The starting design is a 69-residue helical minibinder, modelled with its third helix lying against the strands of a lipocalin-like protein from Hymenobacter.

Target: MKRTSLLPVLLGLAAGLSSCEKNEELPENIQWLTAKNWRMSANVTTFVYATGNARRDVDNYSVSPACDLDDFWQFAPDHALRIDEGASKCEAAAPQVNLAQWQLDAANHTLSVIGSSVRTYELLELTASTLKFKQDNGLSPLDGAPYYTTYTFTSF

Starting binder: QKKEIILKVFKKVEKNGNDKEGVREIIKAIRKNMDPEEASNLIALLQLLVEEYGPKKAIKKFKEYFERQ

The two are predicted to dock like this:
């Protein structure tokens, strides 16, 4: 006598329901942000002179100490942000990990880092491999020109 | 707290009167005491002020800017 087919049908229905829940728990941009480590790969400060259309870009990355360039960020799903000093520390006595919190407001394109103070950035790009954001520095003492810094992080 | 350490460096630099060495001392203190992102931003500003106004005026303008932050 062959067995009833009810058992295979019930198992098939349960498997289908399990696959739908992944998309409801975390938005895709949050999944990208929290899945990997992030290391700075570019750091550019831009000055926009008030007279004319002139601007000046300063490449901060190429002049940064190596002990700062090996730092990496880890965004946890519980909104902890771990800033790890990496393979080398600039200060031997510094903690290996500095703790902060993060908030992402995708509708308003805002990334916030919350430590002893709150820093709010304009989110420019977030993919599985690229995190780019901009800090508005306000007006510079150079002719009152607006200036800003654009950070690029690459996942690894 | 980090701001207070940098402000003490301004006082020392003003006392010493060597403005080129003063710029270097300010850069060194910023790198030592601030997060790398903030340090890079402030150093870019200070170096551009030195380029535009020379070291003496740059220190004055940078101090006034930094105190407002």
């Amino acid at each position: 006598m062959k067995r009833t087919s009810l058992l295979p049908v019930l198992l098939g229905l349960a498997a289908g329901l399990s696959s739908c829940e992944k998309n409801e728990e975390l938005p895709e941009n949050i999944q990208w942000l929290t899945a990997k480590n992030w290391r700075m790969s570019a750091n550019v400060t831009t000055f926009v002179y008030a007279t004319g259309n002139a601007r000046r870009d300063v490449d901060n990355y190429s002049v940064s100490p190596a002990c700062d360039l090996d730092d990496f960020w880890q965004f946890a799903p519980d909104h902890a942000l771990r800033i790890d000093e990496g393979a080398s520390k600039c200060e031997a006595a510094a903690p290996q990990v500095n703790l902060a919190q993060w908030q992402l407001d995708a509708a308003n394109h805002t990334l916030s880092v919350i430590g002893s103070s709150v820093r709010t950035y304009e989110l420019l790009e977030l993919t599985a491999s690229t995190l780019k954001f901009k800090q508005d520095n306000g007006l510079s003492p150079l002719d009152g020109a607006p200036y800003y810094t654009t950070y690029t992080f690459t996942s690894f | 707290q980090k701001k207070e350490i940098i402000l003490k460096v301004f006082k020392k630099v003003e006392k010493n009167g060597n403005d080129k060495e003063g710029v270097r001392e300010i850069i060194k203190a910023i790198r030592k005491n601030m997060d790398p992102e903030e340090a890079s931003n402030l150093i870019a500003l200070l170096q551009l002020l030195v380029e535009e106004y020379g070291p003496k005026k740059a220190i004055k303008k940078f101090k006034e800017y930094f105190e407002r932050q």

Binder A44, L45, L48 and L49 meet a largely hydrophobic patch that includes target F47, V58, P141 and L142. Earlier in that helix, binder E37, S40 and N41 face target Y151, N60 and T149, while helices 2 and 4 contribute R31 and Y65. All structures and outcomes here are computed rather than measured, with each replacement's effect inferred from a predicted interface. Each mutant is built from, and compared with, the best design so far.

## P36K

Our model estimates that P36K leaves binding about the same. At the start of helix 3, lysine keeps the proline's contact with target D68 and adds salt bridges to target D68, D71 and E85, while binder E52 loses touch with target L142. The new charge pairs may only repay the cost of shedding water. Proline stays.

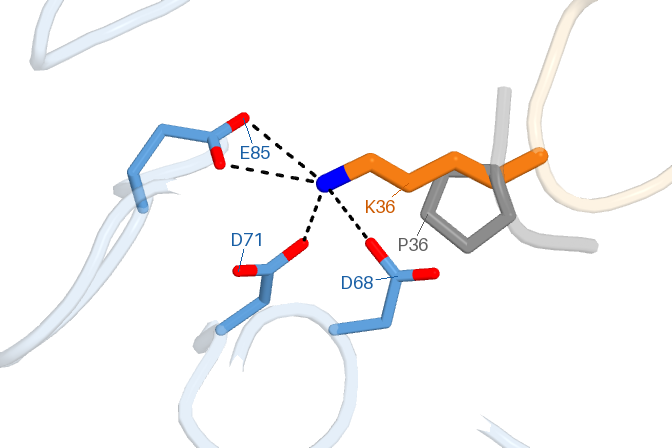
P36K beside target D68, D71 and E85, with the old side chain gray, the new one orange and target residues blue. Here and below, any dashes link polar atoms that lie close in one sampled model; a bond that most other predictions lack is treated as absent in the text.

## E38D

After E38D, the binder is predicted to bind more tightly. The glutamate in helix 3 only grazes target R119, whereas aspartate forms a salt bridge with it, presumably because the shorter side chain positions the charge better. Binder N41 also gains a hydrogen bond to target T45, and binder A44 reaches target F47. E38D is carried forward.

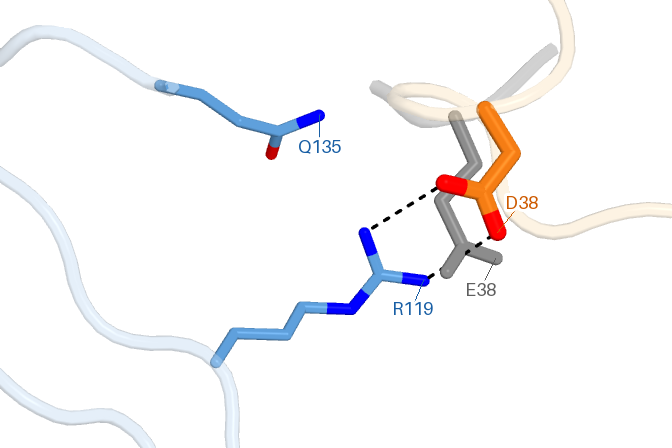
E38D with target R119 and Q135.

## N41E

Let's talk about N41E. It is predicted to hurt binding. This helix 3 asparagine hydrogen-bonds to target T45, N137 and T149. Glutamate trades those bonds for one to target Y147, still touching N137, and neighbouring contacts rearrange. A carboxylate cannot donate hydrogen bonds as the amide does and is probably costly to bury, so it is dropped.

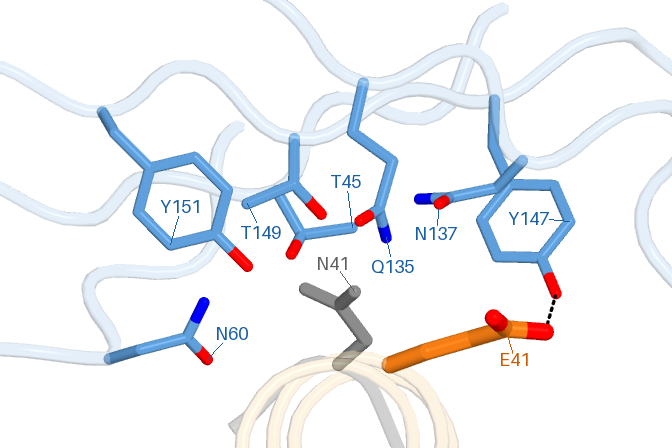
N41E among target T45, N137, Y147 and T149.

## Q47R

The Q47R mutant is expected to keep about the same affinity. Glutamine in helix 3 just brushes target V58. Arginine rests against target V63, but binder A44 loses target F47, which may make it an even trade. Glutamine stays.

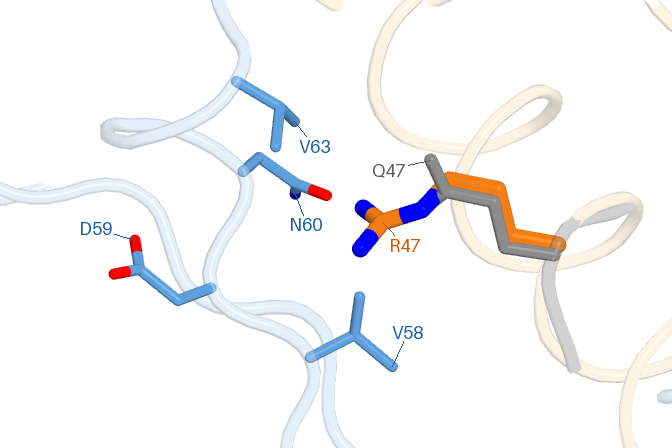
Q47R near target V58 and V63.

## K32V

Against the best design so far, the predicted outcome for K32V is a wash. The helix 2 lysine has no stable partner, and valine hardly reaches target E91. A salt bridge appears between binder E37 and target R119 without evident benefit, and the replacement is left out.

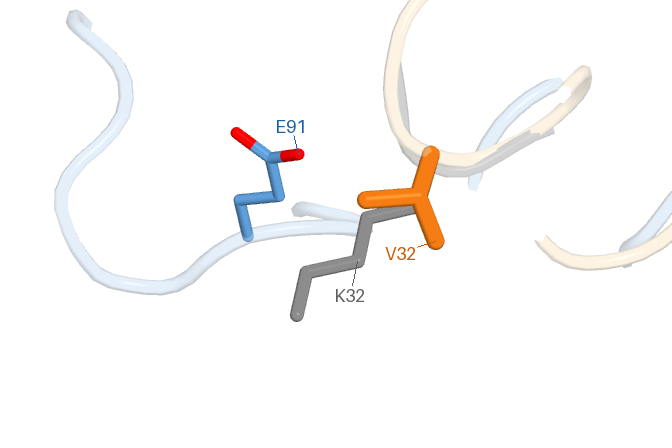
K32V with target E91.

## S40E

Our model estimates that S40E greatly diminishes binding. The serine sits in helix 3 against target N60. The mutant cannot be placed reliably on the target, so there are no new contacts to read, but a long, charged side chain plausibly does not fit this space. Serine stays.

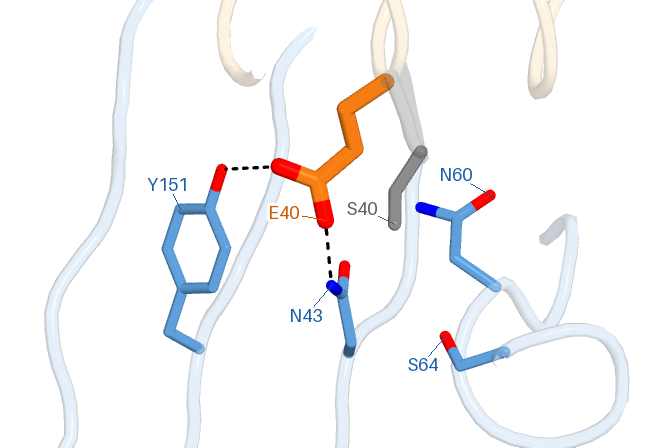
S40E with target N43, N60, S64 and Y151.

## L48Y

After L48Y, the binder is expected to bind far more loosely. This helix 3 leucine nestles among target F47, R56, V58 and L142. With tyrosine, the model finds no convincing arrangement, perhaps because the long phenol side chain overfills the site. The mutant is discarded.

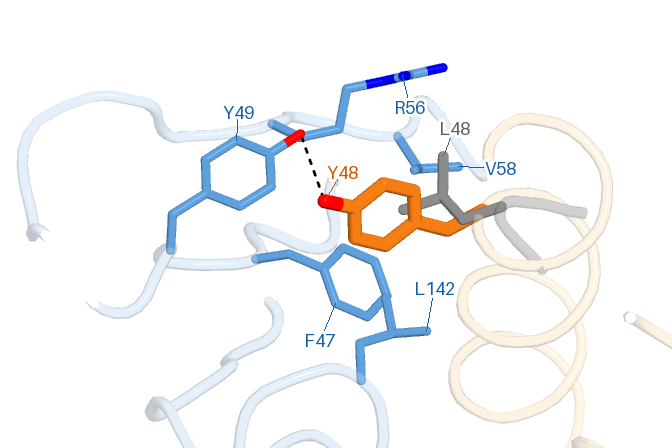
L48Y with target F47, R56, V58 and L142.

## R31L

Now take R31L. It is predicted to hurt binding badly. From helix 2, arginine hydrogen-bonds to the backbone of target V63 and lies against target P65. Leucine has neither the reach nor a side-chain donor, which may explain the loss, though the mutant's placement is uncertain. Arginine stays.

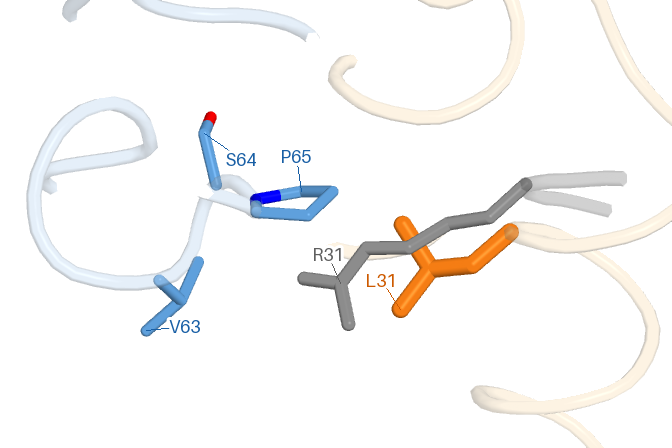
R31L beside target V63, S64 and P65.

## L45K

The L45K mutant loses a great deal of predicted affinity. Leucine, midway along helix 3, presses against target F47 and P141. No dependable complex emerges with lysine, and the likely problem is burying a charge against those nonpolar rings. Leucine stays.

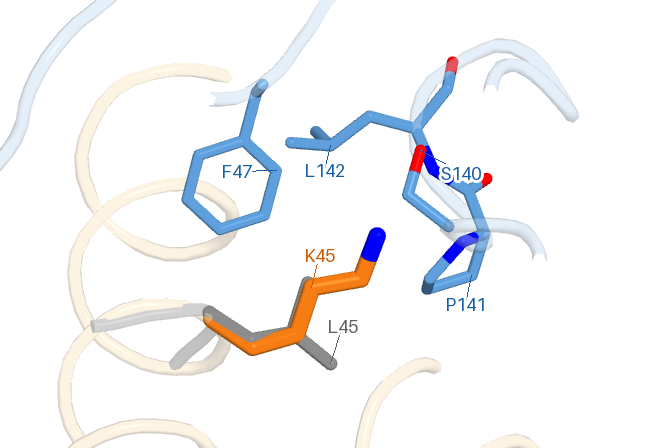
L45K laid onto the earlier design's pose, with target F47, P141 and L142.

## L48H

For L48H, the computed outcome is roughly a draw. Histidine keeps target F47, R56 and L142, gives up V58 and hydrogen-bonds to target Y49. Elsewhere, binder Y53 meets target L142, while binder N41 and A44 lose target T45 and F47, respectively. A ring is evidently tolerated, suggesting that tyrosine's trouble is its greater size. The replacement is not kept.

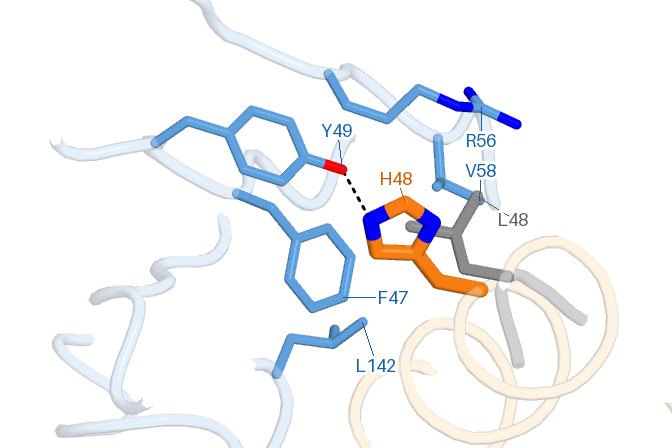
L48H among target F47, Y49, R56, V58 and L142.

## E37M

Our model estimates that E37M boosts binding substantially. Near the start of helix 3, glutamate leans on target Y151. Methionine keeps that contact and also reaches target M40, W73 and F133. This looks like a hydrophobic, aromatic pocket, better served by a flexible nonpolar chain than by a carboxylate.

The gain comes even though binder D35 loses its salt bridge to target R119, binder N41 its bond to target T45, and binder A44 its contact with target F47. E37M joins E38D in the best design so far.

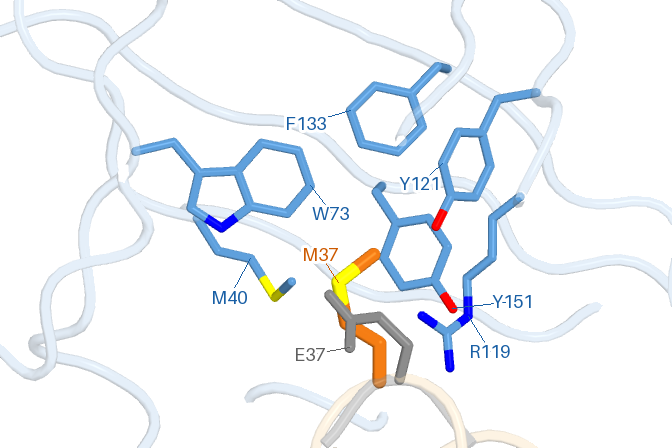
E37M with target M40, W73, F133 and Y151.

## E52V

After E52V, the binder is predicted to bind much as before. Late in helix 3, either side chain touches target L142, so the charge seems unimportant. Binder Y53 gains a hydrogen bond to the backbone of that leucine, while binder L49 slips off target P141. Glutamate stays.

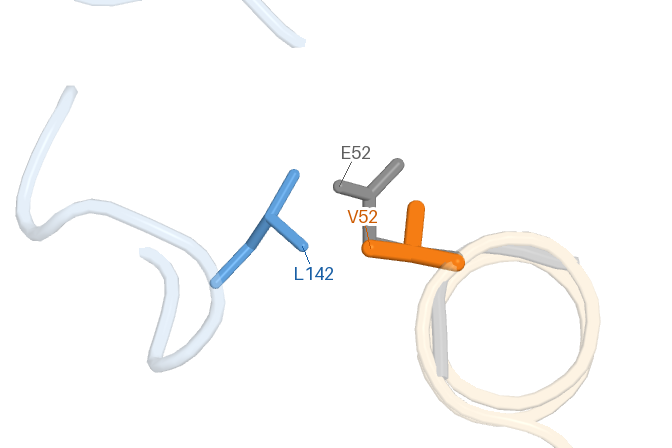
E52V beside target L142.

## N41T

Let's look at N41T. It is predicted to help binding. In the current design, asparagine hydrogen-bonds to target T149 and Y151, and threonine keeps only the bond to T149. Around it, though, the backbone of binder M37 now bonds to target Y151, binder S40 bonds to target N43, and binder L45 meets target Y147.

A compact, neutral side chain may let the helix settle more snugly, which would also fit the poor result with the longer, charged glutamate. N41T is carried forward.

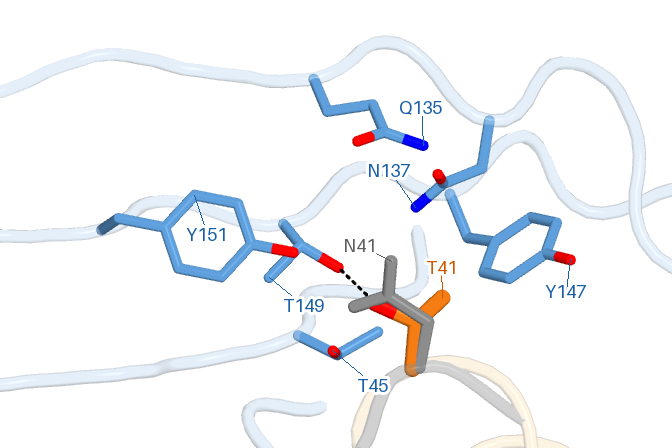
N41T among target T45, Y147, T149 and Y151.

## Y65H

The Y65H mutant roughly keeps its modelled affinity. From helix 4, both residues touch target P141 and hydrogen-bond to target Y147, although histidine loses the tyrosine's packing against Y147. A smaller polar ring appears to suffice, but tyrosine stays.

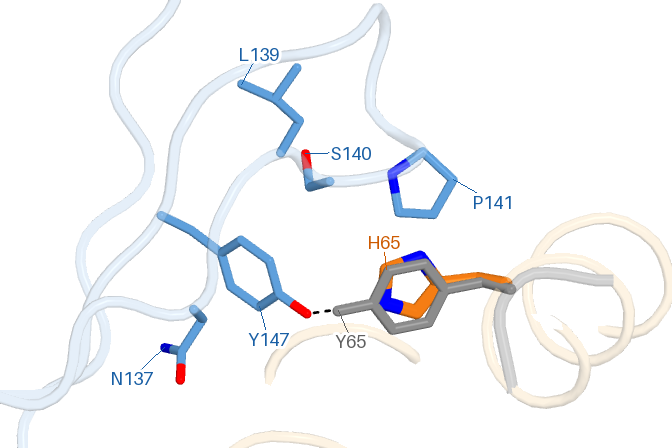
Y65H with target P141 and Y147.

## L48I

Compared with the best design so far, L48I is a predicted wash. Isoleucine holds on to target F47, R56 and L142 and loses V58. Histidine does the same, so the V58 contact looks dispensable at this position. Leucine is retained.

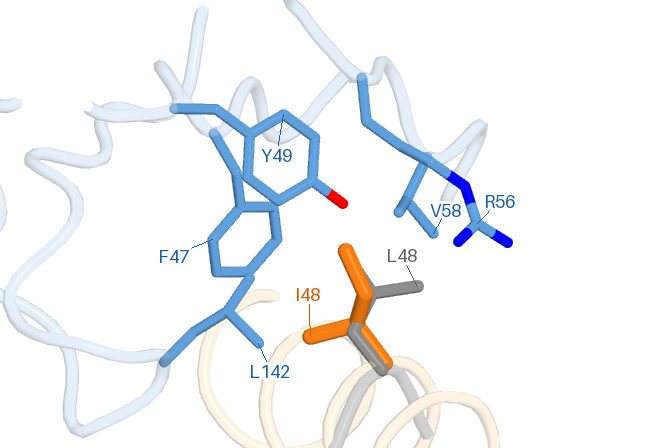
L48I with target F47, R56, V58 and L142.

## K57E

Our model estimates that K57E makes little difference to binding. Neither side chain at this helix 4 position engages the target consistently, which probably explains why reversing the charge goes unnoticed. Lysine stays.

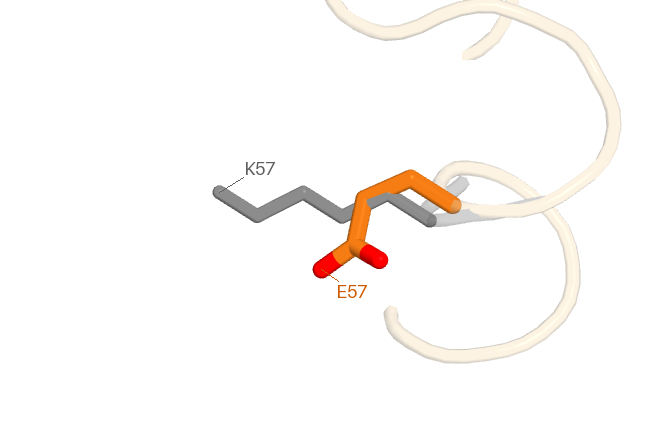
K57E, with no target residue close enough to draw.

## D35N

After D35N, the binder is expected to hold on about as well as before. Both residues, in the loop before helix 3, only skim target R119. The salt bridge from this position disappeared with E37M, so removing the charge presumably costs little. Aspartate stays.

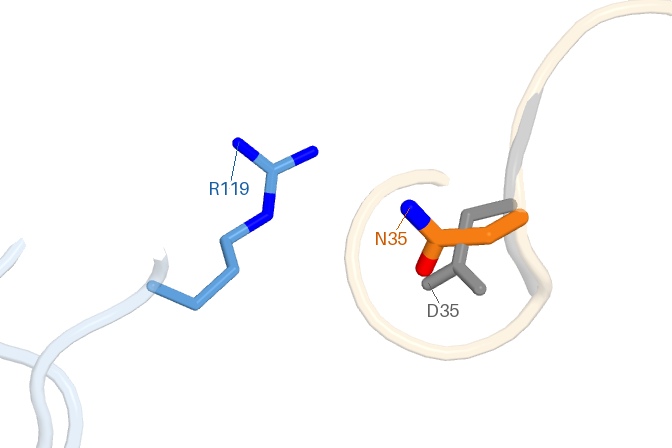
D35N near target R119.

## What this target wants

The best design overall is E37M+E38D+N41T. It is predicted to bind far better than the start, with a confidently modelled interface.

Final binder: QKKEIILKVFKKVEKNGNDKEGVREIIKAIRKNMDPMDASTLIALLQLLVEEYGPKKAIKKFKEYFERQ

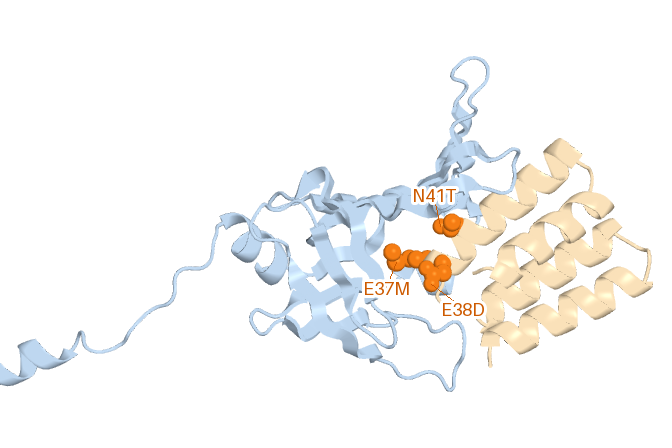
The final complex, with the target pale blue, the binder pale orange and side chains that differ from the start as orange spheres.

The predictions favor an interface carried by binder helix 3. Its early turns do best with a flexible hydrophobe at 37 for target M40, W73, F133 and Y151, a short acid at 38 for target R119, and small, neutral hydrogen-bonding residues at 40 and 41. Further along, the predictions favor a nonpolar residue at 45 and a medium-sized one at 48, where leucine, isoleucine and histidine all serve against target F47 and L142. Outside that helix, they support arginine at 31 for the backbone of target V63, and accept tyrosine or histidine at 65.

The replacements to avoid, by these predictions, are glutamate at 40 or 41, lysine at 45, tyrosine at 48 and leucine at 31. Those tried at binder positions 32, 35, 36, 47, 52 and 57 make little computed difference, even when they add salt bridges.